The target is the tRNA (adenine(57)-N(1)/adenine(58)-N(1))-methyltransferase TrmI.

Target sequence: MRRDKPMPNLHFRLMTFSLGFWARFSNPRKILERSGIKKGKTILDYGCGTGIWTIPMAKIVSEEGKVYALDIHPLAIKSVEKKAGKERLSNIETILSGRDTGLEDESIDTVWLYDTFHIIKAKREVLQELNRILKHNGFLLMYDPHMKENKILEITAGLFSLRDRGKILNFRKESDAP

Starting antibody Fv, numbered sequentially along each chain: VH: QVQLQESGPGLVKPSETLSLTCTVSGGSISDRGYYWGWIRQPPGKGLEWIGSIIFGEYPFYNPSLKSRVTISVDTSKNQFSLKMNSMTAADTAVYYCARGDLRDFFESPSEPQGAFDYWGQGTLVTVSS VL: QSALTQPPSVSGAPGQRVAISCTGSSAKSGRRLRVHWYQQLPRTAPKLLIYGNSNRPSGVPDRFSGSQSGTSASLVITGLQPEDEADYFCQSISGSVSSIVFGTGTKVTVL

Predicted complex (target, then binder):
């Protein structure tokens, strides 16, 4: 069965609480900068949640860049839009969707896939979509504490190759993916 | 089989508020695989999306109408409603309620993502001058 | 531009082929056009005809087909029948919460 549904509101609220707790002890901006997020880039925050990464990411890329914040949950979209308005950020565009991003081929510099991959059921199909939208020299940045690295590498094989191994895995797009 | 039926006044005075209700039968308005929308059509003209409500709680509105539109749900009656303030002659239209598909945004193109698959019959609302 | 542009009308004789374009704003870069198509018979509610550019729901004849290229989508009716005389609307979803947009509509006349 290849069907995913938006998670129940309770599960989303539990996820939001966990991310809020983590954010009190971390510096999201510094993590993003160390991961290679730079001024002028176009970024996809896949599974954006409450916008913990979206907001500092939009500040880093500036008005010369753009952040697409994608989630399947309407609470996530509402949260990001509210925070973007409060921060007066005009370079964020929200996407209420899953696999089909609605983005053009080779239009994205970097995909940020943080603590989301484990909950995606159609993982290979999503990776194919992420491969399609990434520029030739683009990167997939992934962190998932709920999955073993060797399992991640197995699933990404043929679409992405590991370029740099750190706390956040840095993948290069494989050309001409099937 | 899901059916939708609009109800409410057919005539509204200028500057007053329109209230319409859509009654859903043959399915549950609480089904999280779907969302519920209002679309209007001025006589002889095209379709305009007014807004939708997701999970009975999260409305999204056409930006051009957002300041005067409220969509709400009454799950005990299996109904959702449209309230539109400050009506003018330009708001004269047939008003439709419809069910939108939210099932599996991950499975394109095999799913009718965001398509409105069931519509009410429509109700004409005239704004008297 | 928030609206999708369609020709106001097209016509054909029974058995002929007609095509209806649905064109998004070229200023909205970074997004590809994905549309649903609706048929609206006279004095009736719209009915879903094509979804996701090219998929037919059950019960829709195969003489209706859809495609997409760039910022434009197309609905094609082959073997035109008198009962195909209707208004046809495209709809897109661009991924923002305010992204549901209907096309301007096309009246198909069967001669």
């Amino acid at each position: 069965m290849r069907r995913d549904k938006p998670m129940p509101n309770l599960h989303f609220r539990l996820m939001t609480f966990s991310l809020g707790f983590w954010a009190r002890f971390s510096n999201p901006r510094k993590i993003l900068e160390r991961s290679g997020i730079k001024k002028g880039k176009t970024i996809l925050d896949y599974g954006c949640g409450t916008g913990i990464w979206t907001i500092p990411m939009a500040k880093i890329v500036s008005e010369e860049g753009k952040v697409y914040a994608l989630d399947i949950h309407p609470l996530a979209i509402k949260s990001v839009e509210k925070k973007a308005g409060k921060e007066r950020l005009s370079n964020i565009e929200t996407i209420l969707s899953g696999r089909d991003t609605g983005l053009e081929d080779e239009s994205i510099d970097t995909v940020w896939l943080y603590d989301t991959f484990h909950i995606i059921k159609a993982k290979r199909e999503v990776l194919q979509e992420l491969n399609r939208i990434l520029k030739h020299n683009g990167f997939l940045l992934m962190y998932d504490p709920h999955m073993k690295e060797n399992k991640i590498l197995e699933i990404t094989a043929g679409l992405f190759s590991l370029r740099d191994r750190g706390k956040i895995l840095n993948f290069r797009k494989e050309s001409d993916a099937p | 089989q899901v059916q939708l039926q609009e109800s409410g006044p057919g005539l509204v005075k200028p500057s007053e508020t329109l209230s319409l209700t859509c009654t859903v039968s043959g399915g549950s308005i609480s089904d999280r695989g779907y969302y519920w929308g209002w679309i209007r059509q001025p006589p002889g003209k095209g379709l305009e999306w007014i807004g939708s409500i997701i999970f009975g709680e999260y409305p999204f509105y056409n930006p051009s109408l957002k300041s005067r539109v409220t969509i709400s749900v009454d799950t005990s009656k299996n109904q959702f409603s449209l309230k539109m303030n400050s009506m003018t002659a330009a708001d004269t239209a047939v008003y439709y309620c419809a069910r939108g598909d939210l099932r599996d945004f991950f499975e394109s193109p095999s799913e009718p993502q965001g398509a409105f698959d069931y519509w009410g019959q429509g109700t004409l609302v005239t704004v008297s001058s | 531009q928030s609206a999708l542009t369609q020709p106001p009308s097209v016509s054909g004789a029974p058995g002929q082929r007609v095509a209806i374009s649905c064109t998004g704003s070229s200023a909205k870069s970074g997004r590809r056009l994905r549309v649903h198509w609706y048929q609206q018979l006279p004095r009736t509610a719209p009915k879903l005809l094509i979804y996701g550019n090219s998929n037919r729901p059950s019960g829709v004849p195969d003489r209706f087909s859809g495609s997409q290229s760039g910022t434009s989508a197309s609905l094609v009716i082959t073997g035109l029948q008198p009962e195909d005389e209707a208004d046809y609307f495209c709809q897109s979803i661009s991924g923002s919460v305010s992204s549901i947009v209907f096309g301007t509509g096309t009246k198909v006349t069967v001669l």

All structures and effects described here are computed predictions, not measurements.

## Round 1: CDR-H3

The short version for heavy-chain E111->R: binding is predicted to improve. Neither side chain holds a steady contact with the target, so direct interactions do not explain why reversing the charge helps. This design becomes the parent.

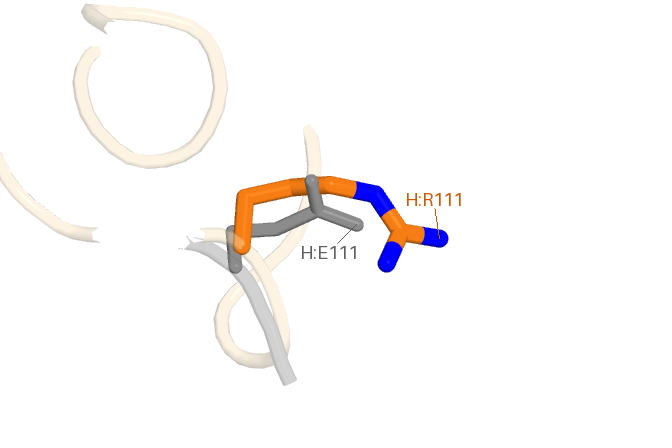
Heavy-chain E111->R with the old binder laid onto the new pose, old side chain gray and new orange; target residues, blue in close-ups, are too distant to appear. These views use one predicted model apiece and draw its polar contacts as dashes; the text follows the consensus of the predictions, so the two can differ.

## Round 2: CDR-L1

Under light-chain G30->V, predicted binding is better. Valine keeps glycine's backbone hydrogen bond with target E104, adds one to target Y68, and packs against target Y68 and S107. Its small branched side chain probably fills space that glycine leaves empty. The change is kept.

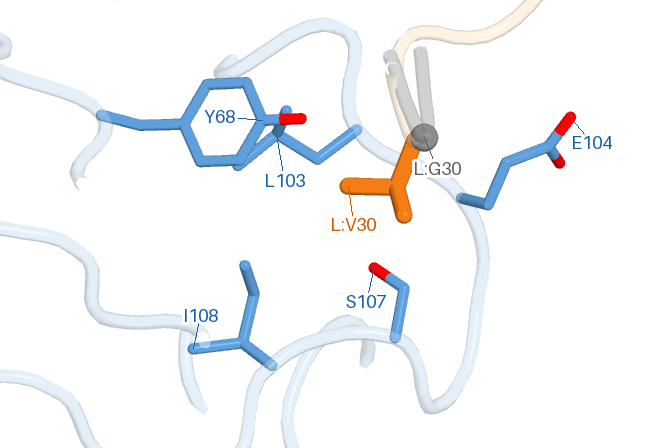
Light-chain G30->V with target Y68, L103, E104, S107 and I108.

## Round 3: CDR-H2 and CDR-H3

The interface after heavy-chain Y58->F + P109->G is predicted to be far less stable. In the parent, the tyrosine hydrogen-bonds to target N9 and lies against target H73, P74 and L75, while the proline rests on target R99. The variant cannot be placed reliably, so neither the missing hydroxyl nor the looser backbone can be singled out. The parent stays.

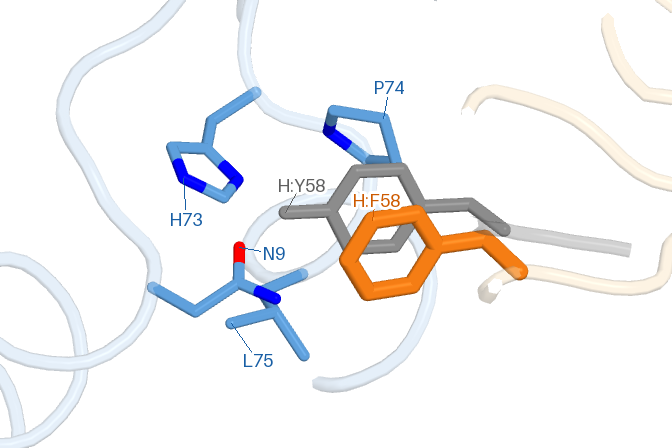
Heavy-chain Y58->F with target N9, H73, P74 and L75.

## Round 4: CDR-L1

For light-chain R31->Y, the prediction is worse binding. Arginine forms a salt bridge with target E93 and a hydrogen bond to the target T94 backbone. Tyrosine hydrogen-bonds to E93 and packs against target Y68, I95 and L103, but light-chain S29, V30 and R32 each lose a polar contact. The ring may be too bulky for its loop, and the change is dropped.

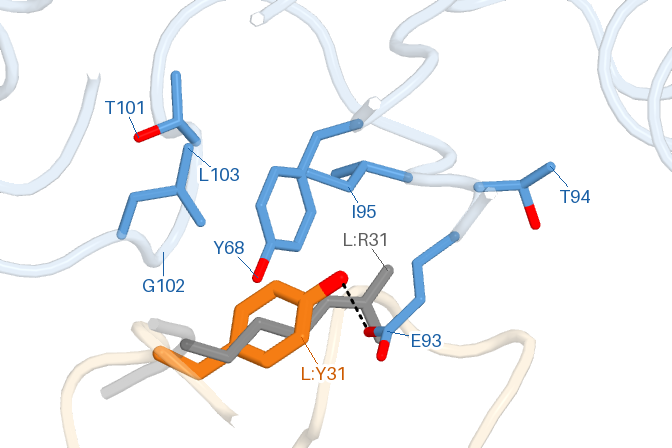
Light-chain R31->Y with target Y68, E93, T94, I95 and L103.

## Round 5: CDR-H2

Under heavy-chain F55->M + Y58->S, modelled binding is far worse. The parent's phenylalanine covers target P6 and P74, and its tyrosine meets target N9, H73, P74 and L75. Removing both rings plausibly strips the packing around P74, although the variant yields no dependable structure to confirm this. Neither change is kept.

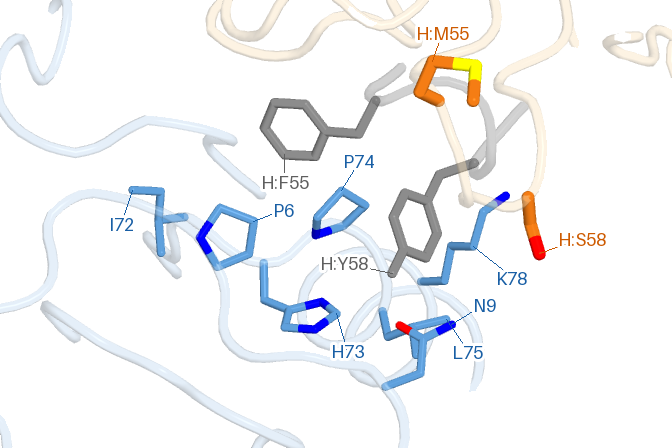
Heavy-chain F55->M + Y58->S laid onto the parent's pose, with target P6, N9, H73, P74 and L75.

## Round 6: CDR-H2 and CDR-L3

After heavy-chain F55->N + light-chain G95->M, the interface is expected to be much less stable. Polar asparagine seems a poor substitute for a ring lying on target P6 and P74. Methionine also adds bulk where glycine only grazes target I95 and L96. The variant's position is uncertain and either change could be responsible, so the parent stands.

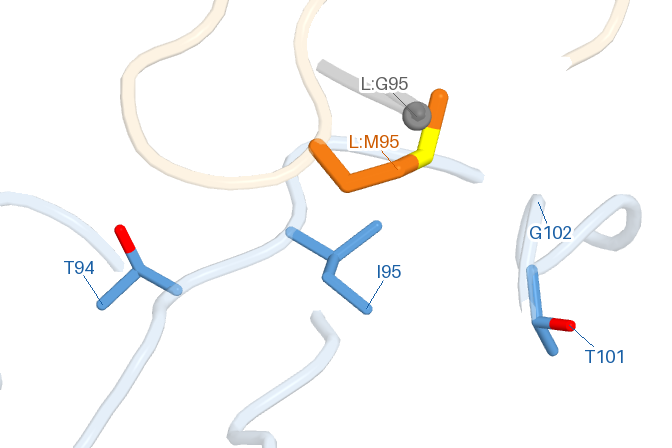
Light-chain G95->M with target T94, I95, T101 and G102.

## Round 7: CDR-H3 and CDR-L1

The short version for heavy-chain F106->W + light-chain K28->W: much worse predicted binding. In the parent, the phenylalanine sits against target I72 and S97, and the lysine's backbone hydrogen-bonds to target K66. Tryptophan may be too large at either site, but no trustworthy complex emerges to show which. Both changes are dropped.

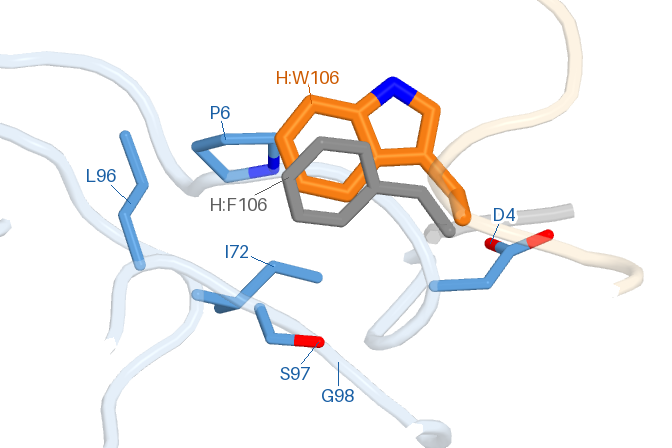
Heavy-chain F106->W with target D4, P6, I72, L96, S97 and G98.

## Round 8: CDR-H2 and CDR-L1

Under heavy-chain Y58->F + light-chain R31->I, computed binding is better. Phenylalanine loses the hydrogen bond to target N9 but preserves the ring's packing, suggesting that the hydroxyl is dispensable. Isoleucine trades arginine's polar bonds for packing against target Y68, E93 and I95, a patch that appears to suit a compact hydrophobic group. Light-chain S96 also gains contact with target L96. Both changes enter the parent, though this round cannot divide the credit.

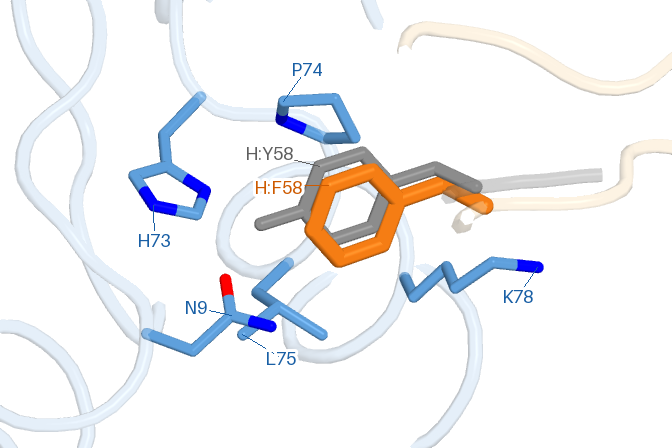
Heavy-chain Y58->F with target N9, H73, P74, L75 and K78.

## Round 9: CDR-H3

The modelled interface after heavy-chain F106->L + P109->G is more stable. In the current parent, the phenylalanine only brushes target D4 and P6, and the proline hardly reaches target D100. Leucine packs against target R3, D4 and P6, while glycine's backbone hydrogen-bonds to target S97 and G98. Heavy-chain R111 gains a salt bridge with target D100 as light-chain R34 loses one.

Glycine's flexibility and free backbone NH may help the loop settle, and both changes are carried forward. The parent now includes the pair that fares so poorly in round 3, so that pair's effect evidently depends on the surrounding sequence.

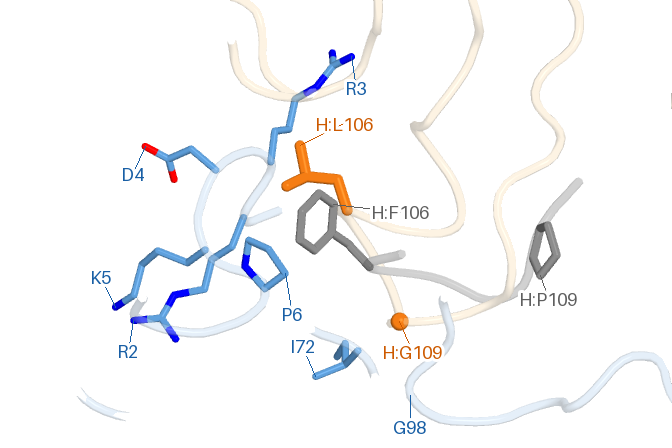
Heavy-chain F106->L + P109->G, the old binder laid onto the new pose, with target R3, D4, P6, I72 and G98.

## Round 10: CDR-H2 and CDR-L3

For heavy-chain P59->T + light-chain S96->R, expected binding is about the same. Threonine retains proline's hydrogen bond to target K78, which uses the backbone. Arginine gains a salt bridge with target E81 but gives up serine's packing against target I77, I95 and L96, perhaps an even trade. The parent is unchanged.

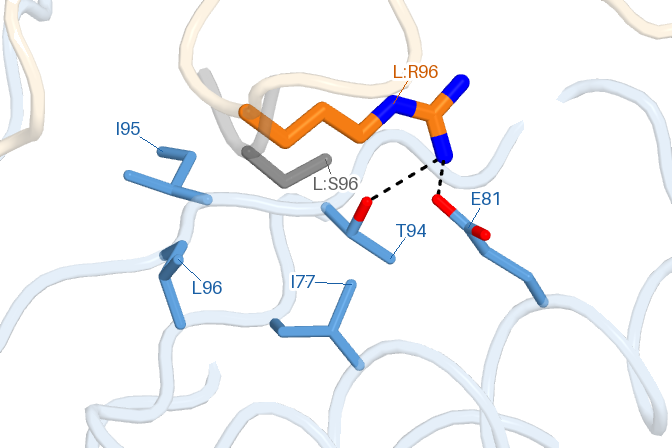
Light-chain S96->R with target I77, E81, T94, I95 and L96.

## Round 11: CDR-L1

Under light-chain S29->Y, predicted binding is far worse. Serine's hydrogen bond to target E93 gives way to ring packing against target K66 and E93. Light-chain I31 loses contact with target I95, and heavy-chain R111 loses its bonds to target D100, suggesting that the extra bulk disturbs both chains. The change is dropped.

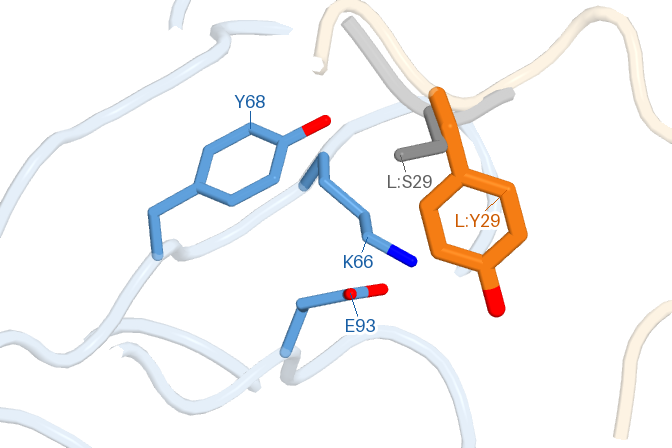
Light-chain S29->Y with target K66, Y68 and E93.

## Round 12: CDR-L1

The interface after light-chain K28->E is computed to be far less stable. The backbone hydrogen bond to target K66 disappears, glutamate finds no lasting partner, and the binder shifts, costing heavy-chain contacts with target I77, K78 and G102. Repulsion from the acidic target residues facing this loop is one possible cause. Lysine stays.

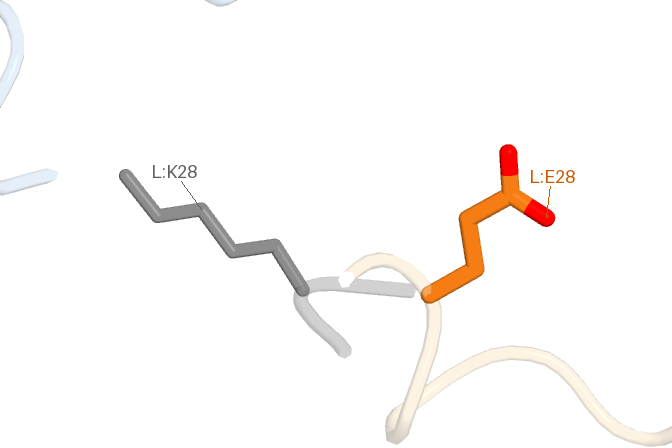
Light-chain K28->E, the old binder laid onto the new pose, with no target residue near enough to draw.

## Round 13: CDR-H3 and CDR-L1

The short version for heavy-chain R103->Y + light-chain S29->N: worse predicted binding. Heavy-chain position 103 has no consistent target contact before or after. Asparagine keeps serine's hydrogen bond to target E93 and adds one to target Y68, so the contacts do not account for the decline. Neither change is kept.

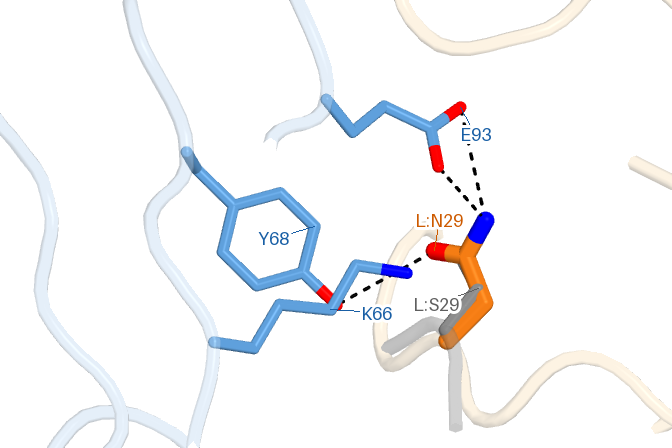
Light-chain S29->N with target K66, Y68 and E93.

## Round 14: CDR-H3 and CDR-L3

Under heavy-chain R111->I + light-chain S96->Y, binding is expected to weaken. Isoleucine still touches target S97, D100 and T101, but lacks arginine's salt bridge to D100 and hydrogen bond to the T101 backbone. Tyrosine meets only target L96, losing serine's contacts with target I77, T94 and I95. Lost polar bonds at either site may contribute, and the parent stands.

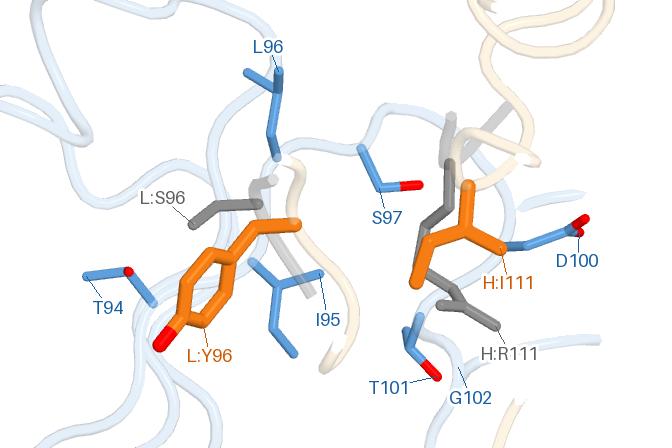
Heavy-chain R111->I + light-chain S96->Y with target T94, I95, L96, S97, D100 and T101.

## Round 15: CDR-H1

After heavy-chain R32->L, the modelled interface is about as stable as before. Arginine has no steady partner and leucine only skims target M1 and K5, consistent with a position at the rim of the interface. The change is not carried forward.

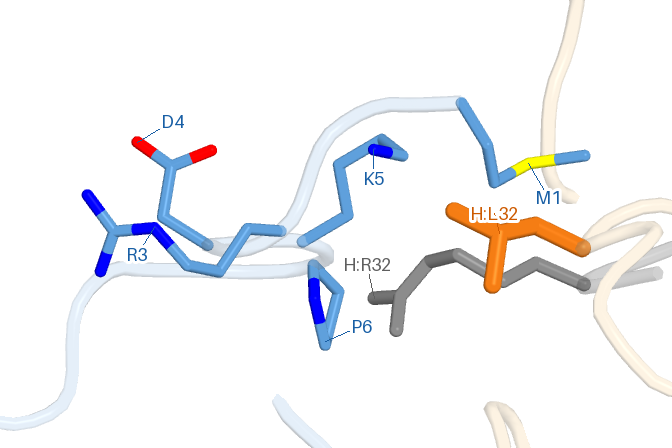
Heavy-chain R32->L with target M1, R3, D4, K5 and P6.

## Round 16: CDR-L1

For light-chain I31->R, the prediction is much worse binding. Arginine restores the salt bridge with target E93 but loses packing against target Y68 and I95. Light-chain S29 and G95 also lose their hydrogen bonds to target E93 and L96, respectively. This reversal isolates one change from round 8 and suggests that compact packing matters more here than charge pairing. Isoleucine stays.

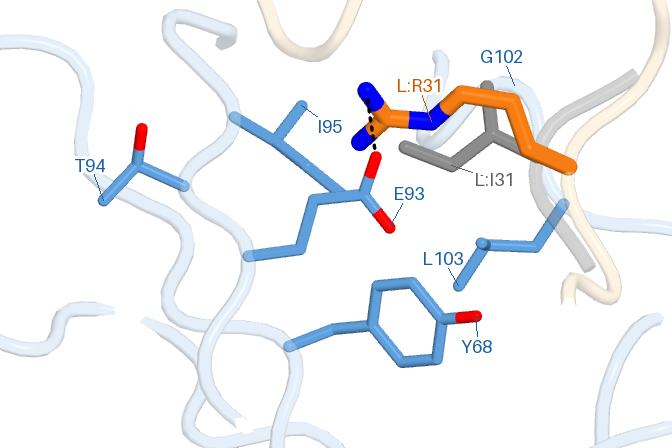
Light-chain I31->R with target Y68, E93, T94, I95, G102 and L103.

## The final design

The best design comes from round 9, with a confidently modelled interface and far better predicted binding than the start. It carries heavy-chain Y58->F + F106->L + P109->G + E111->R and light-chain G30->V + R31->I.

Final sequence: VH: QVQLQESGPGLVKPSETLSLTCTVSGGSISDRGYYWGWIRQPPGKGLEWIGSIIFGEFPFYNPSLKSRVTISVDTSKNQFSLKMNSMTAADTAVYYCARGDLRDFLESGSRPQGAFDYWGQGTLVTVSS VL: QSALTQPPSVSGAPGQRVAISCTGSSAKSVIRLRVHWYQQLPRTAPKLLIYGNSNRPSGVPDRFSGSQSGTSASLVITGLQPEDEADYFCQSISGSVSSIVFGTGTKVTVL

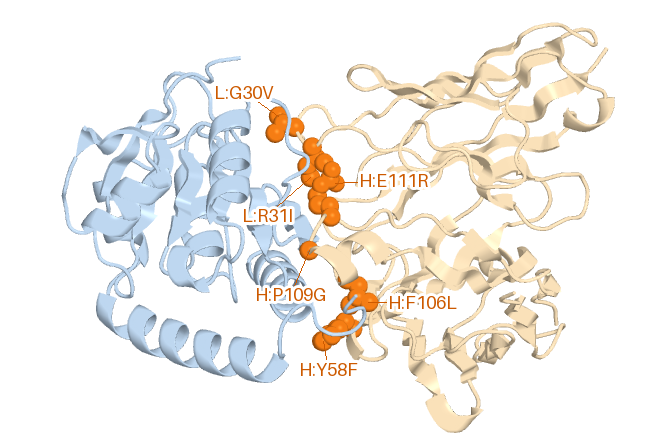
The final complex, with the target pale blue, the binder pale orange and side chains that differ from the start as orange spheres.

## What the target wants

The predictions favor aromatic rings at heavy-chain 55, 58 and 60, against the target helix bearing P74, L75, I77 and K78. In CDR-H3 they favor leucine at 106 beside the target's N-terminal loop, together with glycine at 109 bonding to target S97 and G98. Heavy-chain R111 supplies a long, positive side chain for target D100.

On the light chain, they favor lysine at 28, a small hydrogen-bonding serine at 29, and compact hydrophobic residues at 30 and 31 around target Y68. Light-chain R32 pairs with target E104 and D105, while light-chain G95 and S96 hydrogen-bond along the target strand at L96 and T94.

They disfavor tyrosine at light-chain 29 or 31, arginine at light-chain 31 and glutamate at light-chain 28. Removing the heavy-chain F55 ring or placing tryptophan at heavy-chain 106 or light-chain 28 also looks risky, though that evidence comes only from paired changes.